User: The target is the effector-associated constant component EACC1, from an unclassified Streptomyces.
Target sequence: MRVTLQIDGDSTEGDVRSLFEWLLLDRTIRREVRVEMTSSSLPLPGQQGAPLDLVSLVLGSGISAGSLGVSIASWRATRPQKPTITVERADGSKVTITGATRDEAQHLIEQLLEE
Starting nanobody, numbered sequentially: QVQLVESGGGLVQAGGSLRLSCAASGRSFSALLFAWFRQAPGKEREFVAAVSPSSLTKYADSVKGRFTISRDNAKNTVFLQMNSLKPEDTAVYYCAAFDLSKRRIDYDDFDYWGQGTQVTVSS

Co-folded model of the target and the binder:
Amino acid sequence: MRVTLQIDGDSTEGDVRSLFEWLLLDRTIRREVRVEMTSSSLPLPGQQGAPLDLVSLVLGSGISAGSLGVSIASWRATRPQKPTITVERADGSKVTITGATRDEAQHLIEQLLEE
Amino acid sequence: QVQLVESGGGLVQAGGSLRLSCAASGRSFSALLFAWFRQAPGKEREFVAAVSPSSLTKYADSVKGRFTISRDNAKNTVFLQMNSLKPEDTAVYYCAAFDLSKRRIDYDDFDYWGQGTQVTVSS
Repeated sequence: MRVTLQIDGDSTEGDVRSLFEWLLLDRTIRREVRVEMTSSSLPLPGQQGAPLDLVSLVLGSGISAGSLGVSIASWRATRPQKPTITVERADGSKVTITGATRDEAQHLIEQLLEE
Repeated sequence: QVQLVESGGGLVQAGGSLRLSCAASGRSFSALLFAWFRQAPGKEREFVAAVSPSSLTKYADSVKGRFTISRDNAKNTVFLQMNSLKPEDTAVYYCAAFDLSKRRIDYDDFDYWGQGTQVTVSS
């Protein structure tokens, strides 16, 4: 299953890098999830690259929606200013998390990934 | 290539403290995620702590609140400060690393390992 997290905040590329590193601290995620930083926009002609604003995940069979939801929500709670994140499945199902508590964010992400 | 050399192990009384060091040589220290693992006789190697390039940390439940991992990018060194040591902490401690300079990671385990340093905690 492919999932994307779009991160929107004051320091989006810093938050993208932080989430990437956070996810890769977890052995199960390193084994069961391919994690990539990407951009939602294409570079303009002559531009060397577009700003990173996405974390792309390809989920293996050994990762649970619950454990991934816990990891993402815990990361968001560590940010000085909690970023808005949009979690989207390949089928277009998505949830946007703006003002949620850690537990609410975890639950919303888990529900999305279990569908 | 990256080479990792641990130091700072030894014998210490229960309740005491030790600081382990892991000196890294080679390229790209600032792009490496580091971890400490330990292996006691007759047991499988277990995770202790990890630190990311931007100093995010993770700890095993058994050491949380007692151990602190840190990194010094200027000295190319990773530390494990171990406080309130218990006999159960007796093990060979290994430093390990893998390279996060790629935006995508294809490996599920660590690329580089040190030789290990013995920590013995007596009661």
All structures and binding effects here are predicted by computation, not measured.

What happens with L33N and F110I in the binder?

Reply: The mutant ranks far worse than the starting design, which remains the template. Binder Leu33 in CDR1 rests against target Leu25, and Phe110 in CDR3 against target Arg30. The mutant has no reliable pose. Losing hydrophobic surface is a plausible cause, but either swap could be responsible.

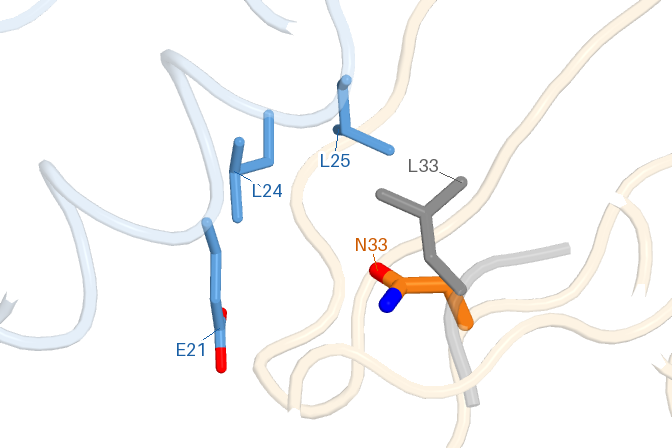
L33N near target Glu21, Leu24 and Leu25, with the old side chain gray, the new one orange and the target's residues blue. The close-ups each come from a single predicted structure, whose polar contacts are dashed; the text goes by what most predictions agree on, which may be fewer bonds.

User: What about R104Y, in CDR3?

Reply: It scores level with the template, which stays. Binder Arg104 lies against target Arg34 and Glu36, putting two positive charges close together. Tyrosine removes that pairing and still touches Arg34, but binder Asp106 loses its salt bridge to Arg34 and Arg103 its backbone hydrogen bond to target Met37. The effects may cancel.

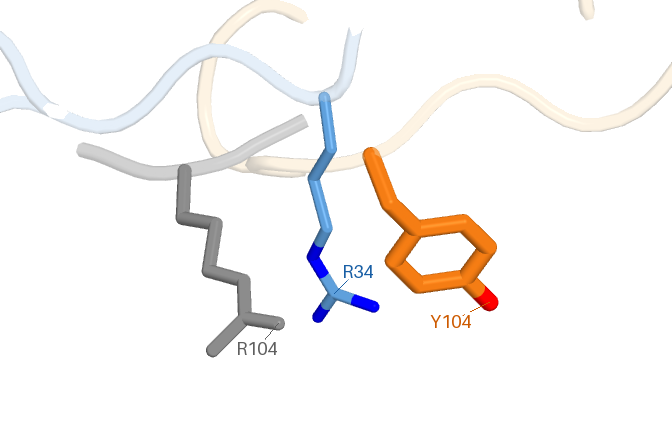
R104Y beside target Arg34, with the old binder laid onto the new pose.

User: And L56V with L100N?

Reply: This mutant underperforms badly in silico and is dropped. Binder Leu56 in CDR2 touches target Trp22, while Leu100 in CDR3 covers target Phe20 and Leu24. No dependable pose emerges. Shortening one leucine and making the other polar may weaken both hydrophobic contacts.

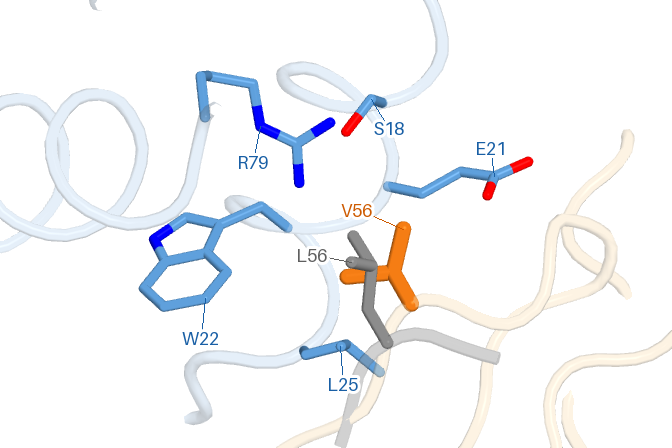
L56V near target Ser18, Glu21, Trp22, Leu25 and Arg79.

User: How does L56Q fare?

Reply: It ranks better and becomes the template. Binder Gln56 keeps leucine's contact with target Trp22 and adds hydrogen bonds to target Ser18, including its backbone, and Arg79. An amide on a flexible stem seems to suit this partly polar site. Elsewhere, binder Asp109 gains a salt bridge to target Arg30, while Arg104 leaves target Arg34 and Arg103 loses its bond to Met37.

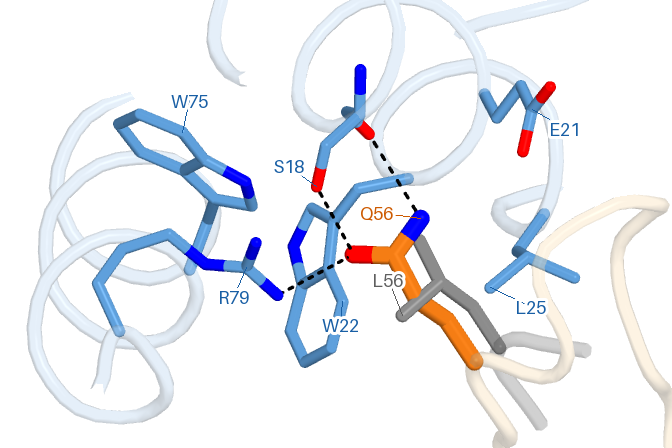
L56Q among target Ser18, Glu21, Trp22, Leu25, Trp75 and Arg79.

User: What do S54L and R104E do together?

Reply: The ranking hardly moves, so neither is kept. Binder Ser54 in CDR2 hydrogen-bonds to target Glu21 through both backbone and side chain. Leucine retains the backbone bond and leans on target Arg17, Ser18 and Glu21, perhaps making up for the missing hydroxyl. Neither arginine nor glutamate at binder position 104 has a lasting contact here.

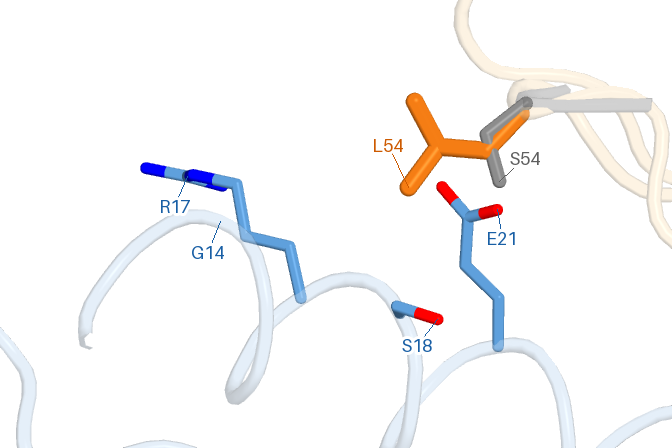
S54L near target Gly14, Arg17, Ser18 and Glu21.

User: What about D109E, in CDR3?

Reply: The mutant scores about the same, and the template stands. Binder Asp109 forms salt bridges with target Arg27 and Arg30, which the longer glutamate loses. Neighboring Asp108 picks up Arg27 and binder Tyr107 settles against Arg30, so the loop appears able to compensate.

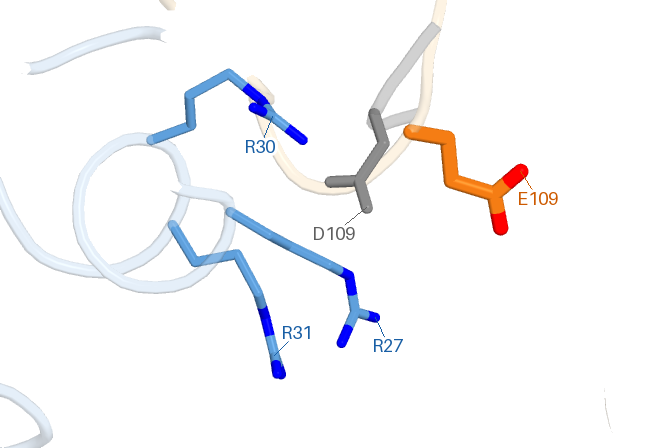
D109E near target Arg27, Arg30 and Arg31.

User: And Y107G?

Reply: It ranks alongside the template and is not adopted. Binder Tyr107 has no persistent contact in this template, and glycine only grazes target Arg30, so removing the ring probably costs little. Binder Leu100 gains contact with target Glu21, while Asp109 loses its bridge to Arg30.

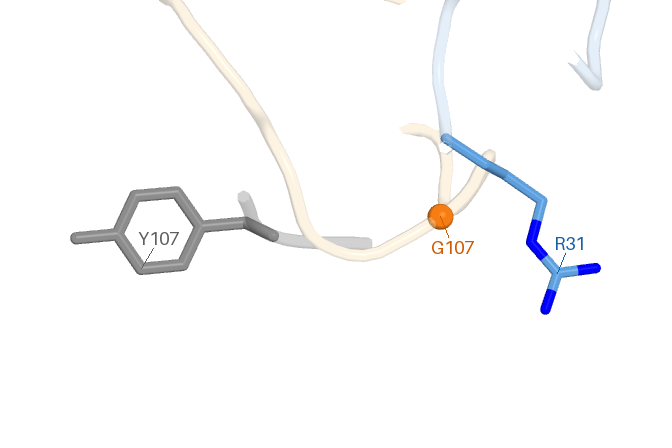
Y107G near target Arg31, with the old binder laid onto the new pose.

User: How does S54P do?

Reply: It scores far below the template and is discarded, with no trustworthy pose. Proline lacks both a hydroxyl and a backbone NH, so it cannot donate the hydrogen bonds that binder Ser54 offers target Glu21. The backbone bond, which leucine preserves, may be the more important loss.

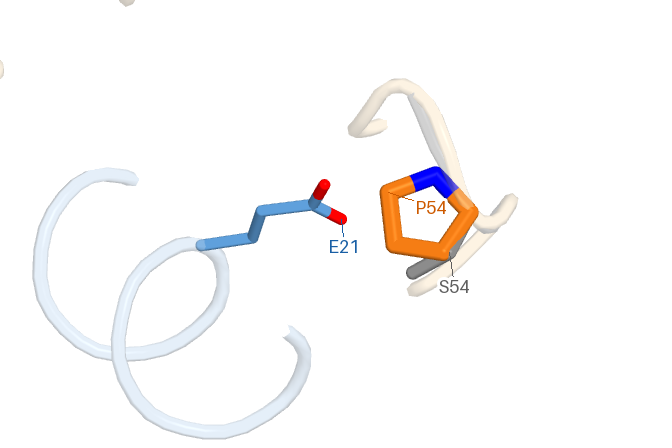
S54P beside target Glu21, with the mutant laid onto the earlier design's pose.

User: And S54D?

Reply: Aspartate underperforms heavily in silico, leaving the template unchanged. Its pose is uncertain, but it would put a negative charge where binder Ser54 bonds to the negative target Glu21. Repulsion is the likely explanation.

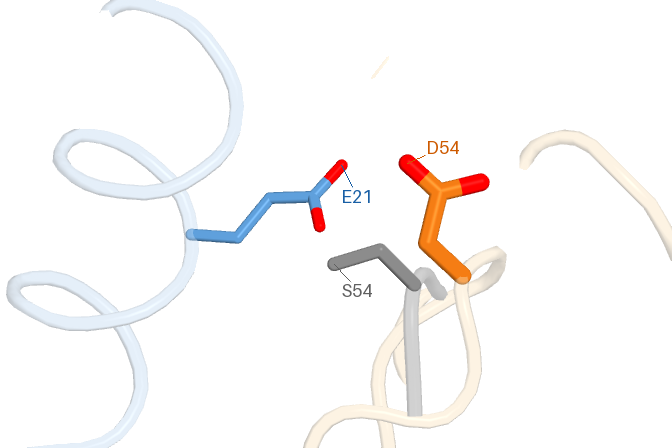
S54D beside target Glu21.

User: What about S54F?

Reply: This swap ranks far worse and is set aside, without a convincing pose. Losing serine's side-chain bond to target Glu21 seems insufficient to explain it, since the leucine mutant holds level. The larger, rigid ring may fit poorly against the target helix.

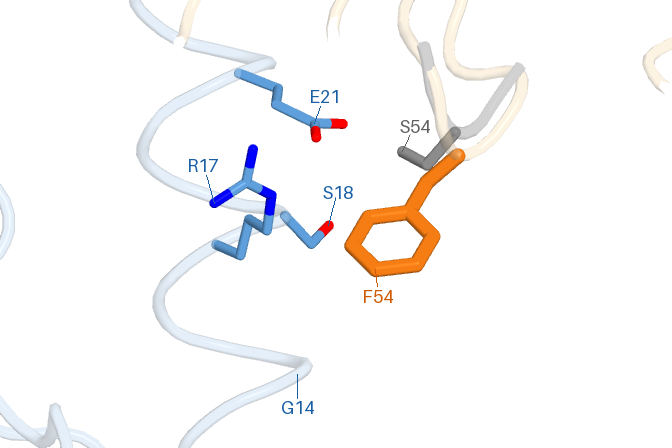
S54F near target Gly14, Arg17, Ser18 and Glu21.

User: What happens with F98P and I105M, both in CDR3?

Reply: The pair scores far below the template and is not carried forward. Binder Phe98 brushes target Arg30, and Ile105 rests against it. The mutant cannot be placed reliably, and those modest contacts explain little. Proline might distort the base of the loop, though the swaps are not separated.

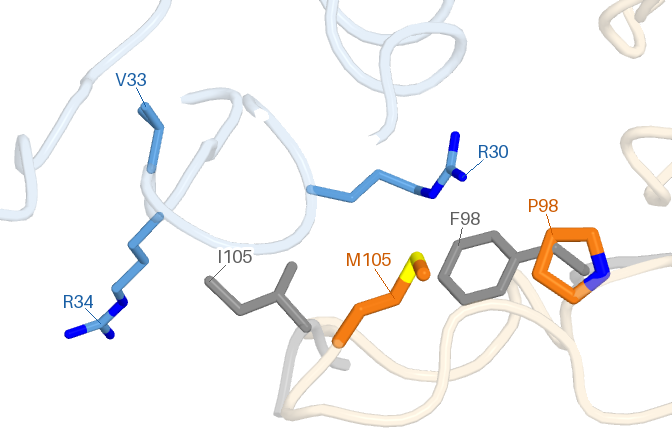
I105M and F98P near target Arg30, Val33 and Arg34, with the mutant laid onto the earlier design's pose.

User: And S52G, in CDR2?

Reply: It ranks far worse, so serine stays. Binder Ser52 hydrogen-bonds to target Glu21 and touches Leu25, whereas the glycine mutant finds no clear pose. Removing the side chain takes away that hydroxyl and may also loosen the loop.

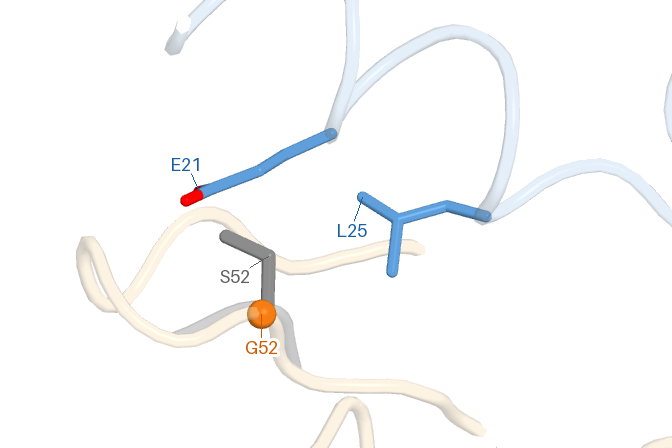
S52G near target Glu21 and Leu25.

User: How about F98L with R103P?

Reply: This mutant outperforms the template in silico and replaces it. Binder Leu98 skims target Arg30 just as phenylalanine does, and Pro103 gives up arginine's faint contact with target Met37. The gains lie elsewhere: binder Tyr107 now lies against target Leu24 and Arg30, and Asp108 against Arg31. Meanwhile, binder Leu100 loses Leu24, and Asp109 its bridge to Arg30. CDR3 may be held in a more favorable shape, but neither swap can be credited alone.

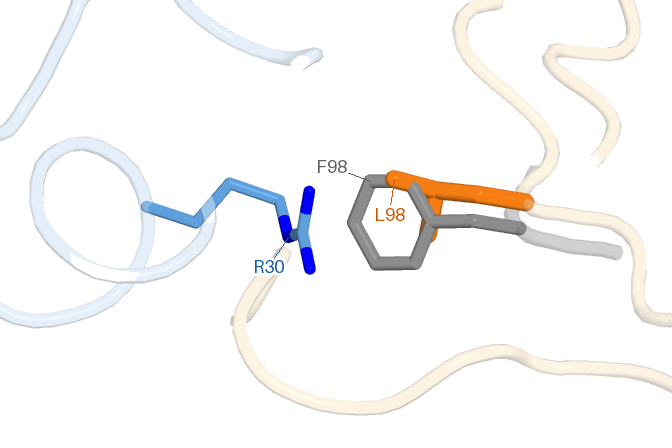
F98L beside target Arg30.

User: What does R104Y do on this template?

Reply: Here it ranks worse and is dropped. Binder Arg104 now hydrogen-bonds to the backbone of Val33, on a target strand, and tyrosine holds no stable contact. The same swap is neutral in the starting design, possibly because there it relieves repulsion from target Arg34.

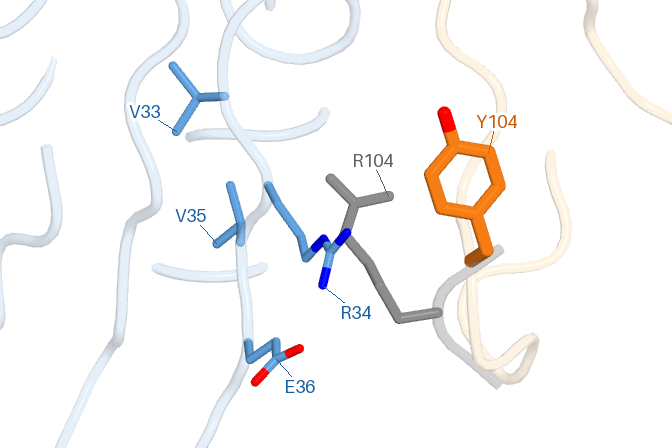
R104Y near target Val33, Arg34, Val35 and Glu36.

User: And L33N with L100F?

Reply: The mutant underperforms sharply in silico, so the template is retained. Binder Leu33 covers target Leu24 and Leu25, and Leu100 meets target Phe20. No credible pose results. Both mutants containing Asn33 fall far, suggesting that a polar group suits this hydrophobic patch poorly, but Phe100 could also crowd it.

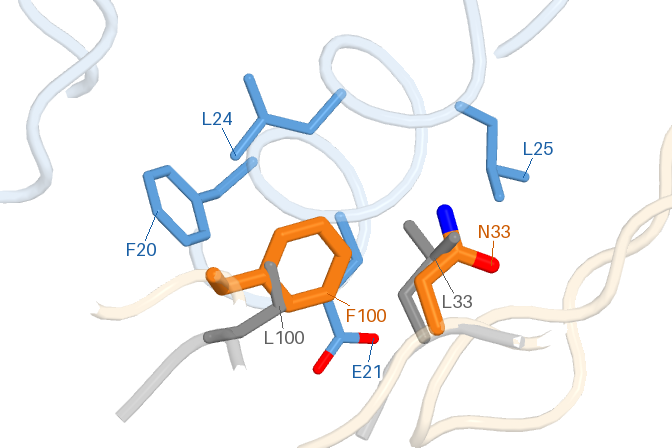
L100F and L33N near target Phe20, Glu21, Leu24 and Leu25.

User: What about Q56L?

Reply: It scores below the template, so glutamine stays. Binder Leu56 touches target Ser18, Glu21 and Trp22 but cannot form glutamine's hydrogen bonds to Ser18, and binder Ser52 loses contact with target Leu25. Glutamine is thus preferred in two backgrounds, which points to its polar bonds.

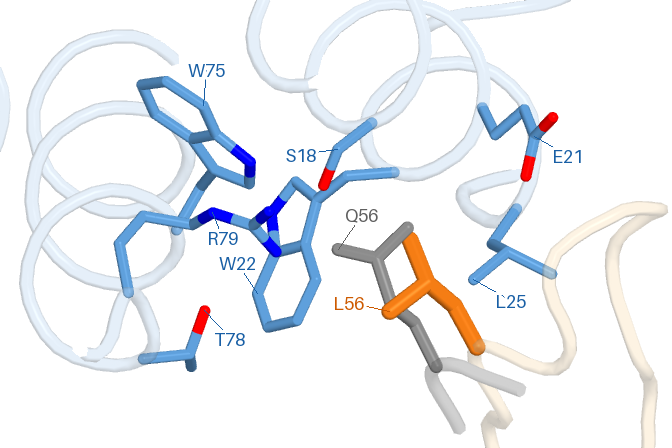
Q56L among target Ser18, Glu21, Trp22, Leu25, Trp75, Thr78 and Arg79.

User: Which design is best overall?

Reply: The one carrying L56Q, F98L and R103P. It ranks far better than the start, with moderate confidence in its predicted interface.

Final sequence: QVQLVESGGGLVQAGGSLRLSCAASGRSFSALLFAWFRQAPGKEREFVAAVSPSSQTKYADSVKGRFTISRDNAKNTVFLQMNSLKPEDTAVYYCAALDLSKPRIDYDDFDYWGQGTQVTVSS

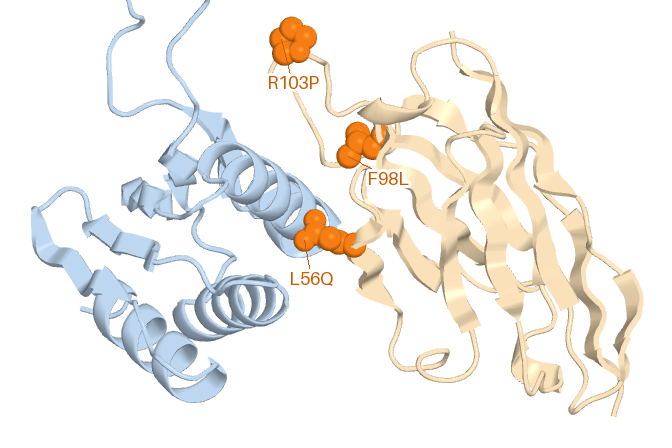
The final complex, with the target pale blue, the binder pale orange and side chains that differ from the start as orange spheres.

User: What does this target want from a binder?

Reply: The predictions favor a polar grip from CDR2 on the target helix around Glu21. Binder Ser52 and Ser54 hydrogen-bond to Glu21, and Gln56 bonds to target Ser18 while resting on Trp22. Binder Lys58 adds a salt bridge to target Asp26, though no swap probes it.

Beside that grip, the modelled interface covers target Phe20, Leu24 and Leu25 with binder Leu33, Leu100 and Tyr107. Binder Tyr107 and Phe110 lie against target Arg30, Asp108 pairs with Arg31, and Arg104 reaches the Val33 backbone. Leu98 and Pro103 are favored as a pair, perhaps for loop shape.

The predictions disfavor glycine at binder position 52, and proline, aspartate or phenylalanine at 54, although leucine appears tolerated there. They also disfavor leucine at 56, and tyrosine at 104 once arginine has a backbone partner. Asparagine at 33 or 100 and proline at 98 look risky, but that evidence comes only from paired swaps.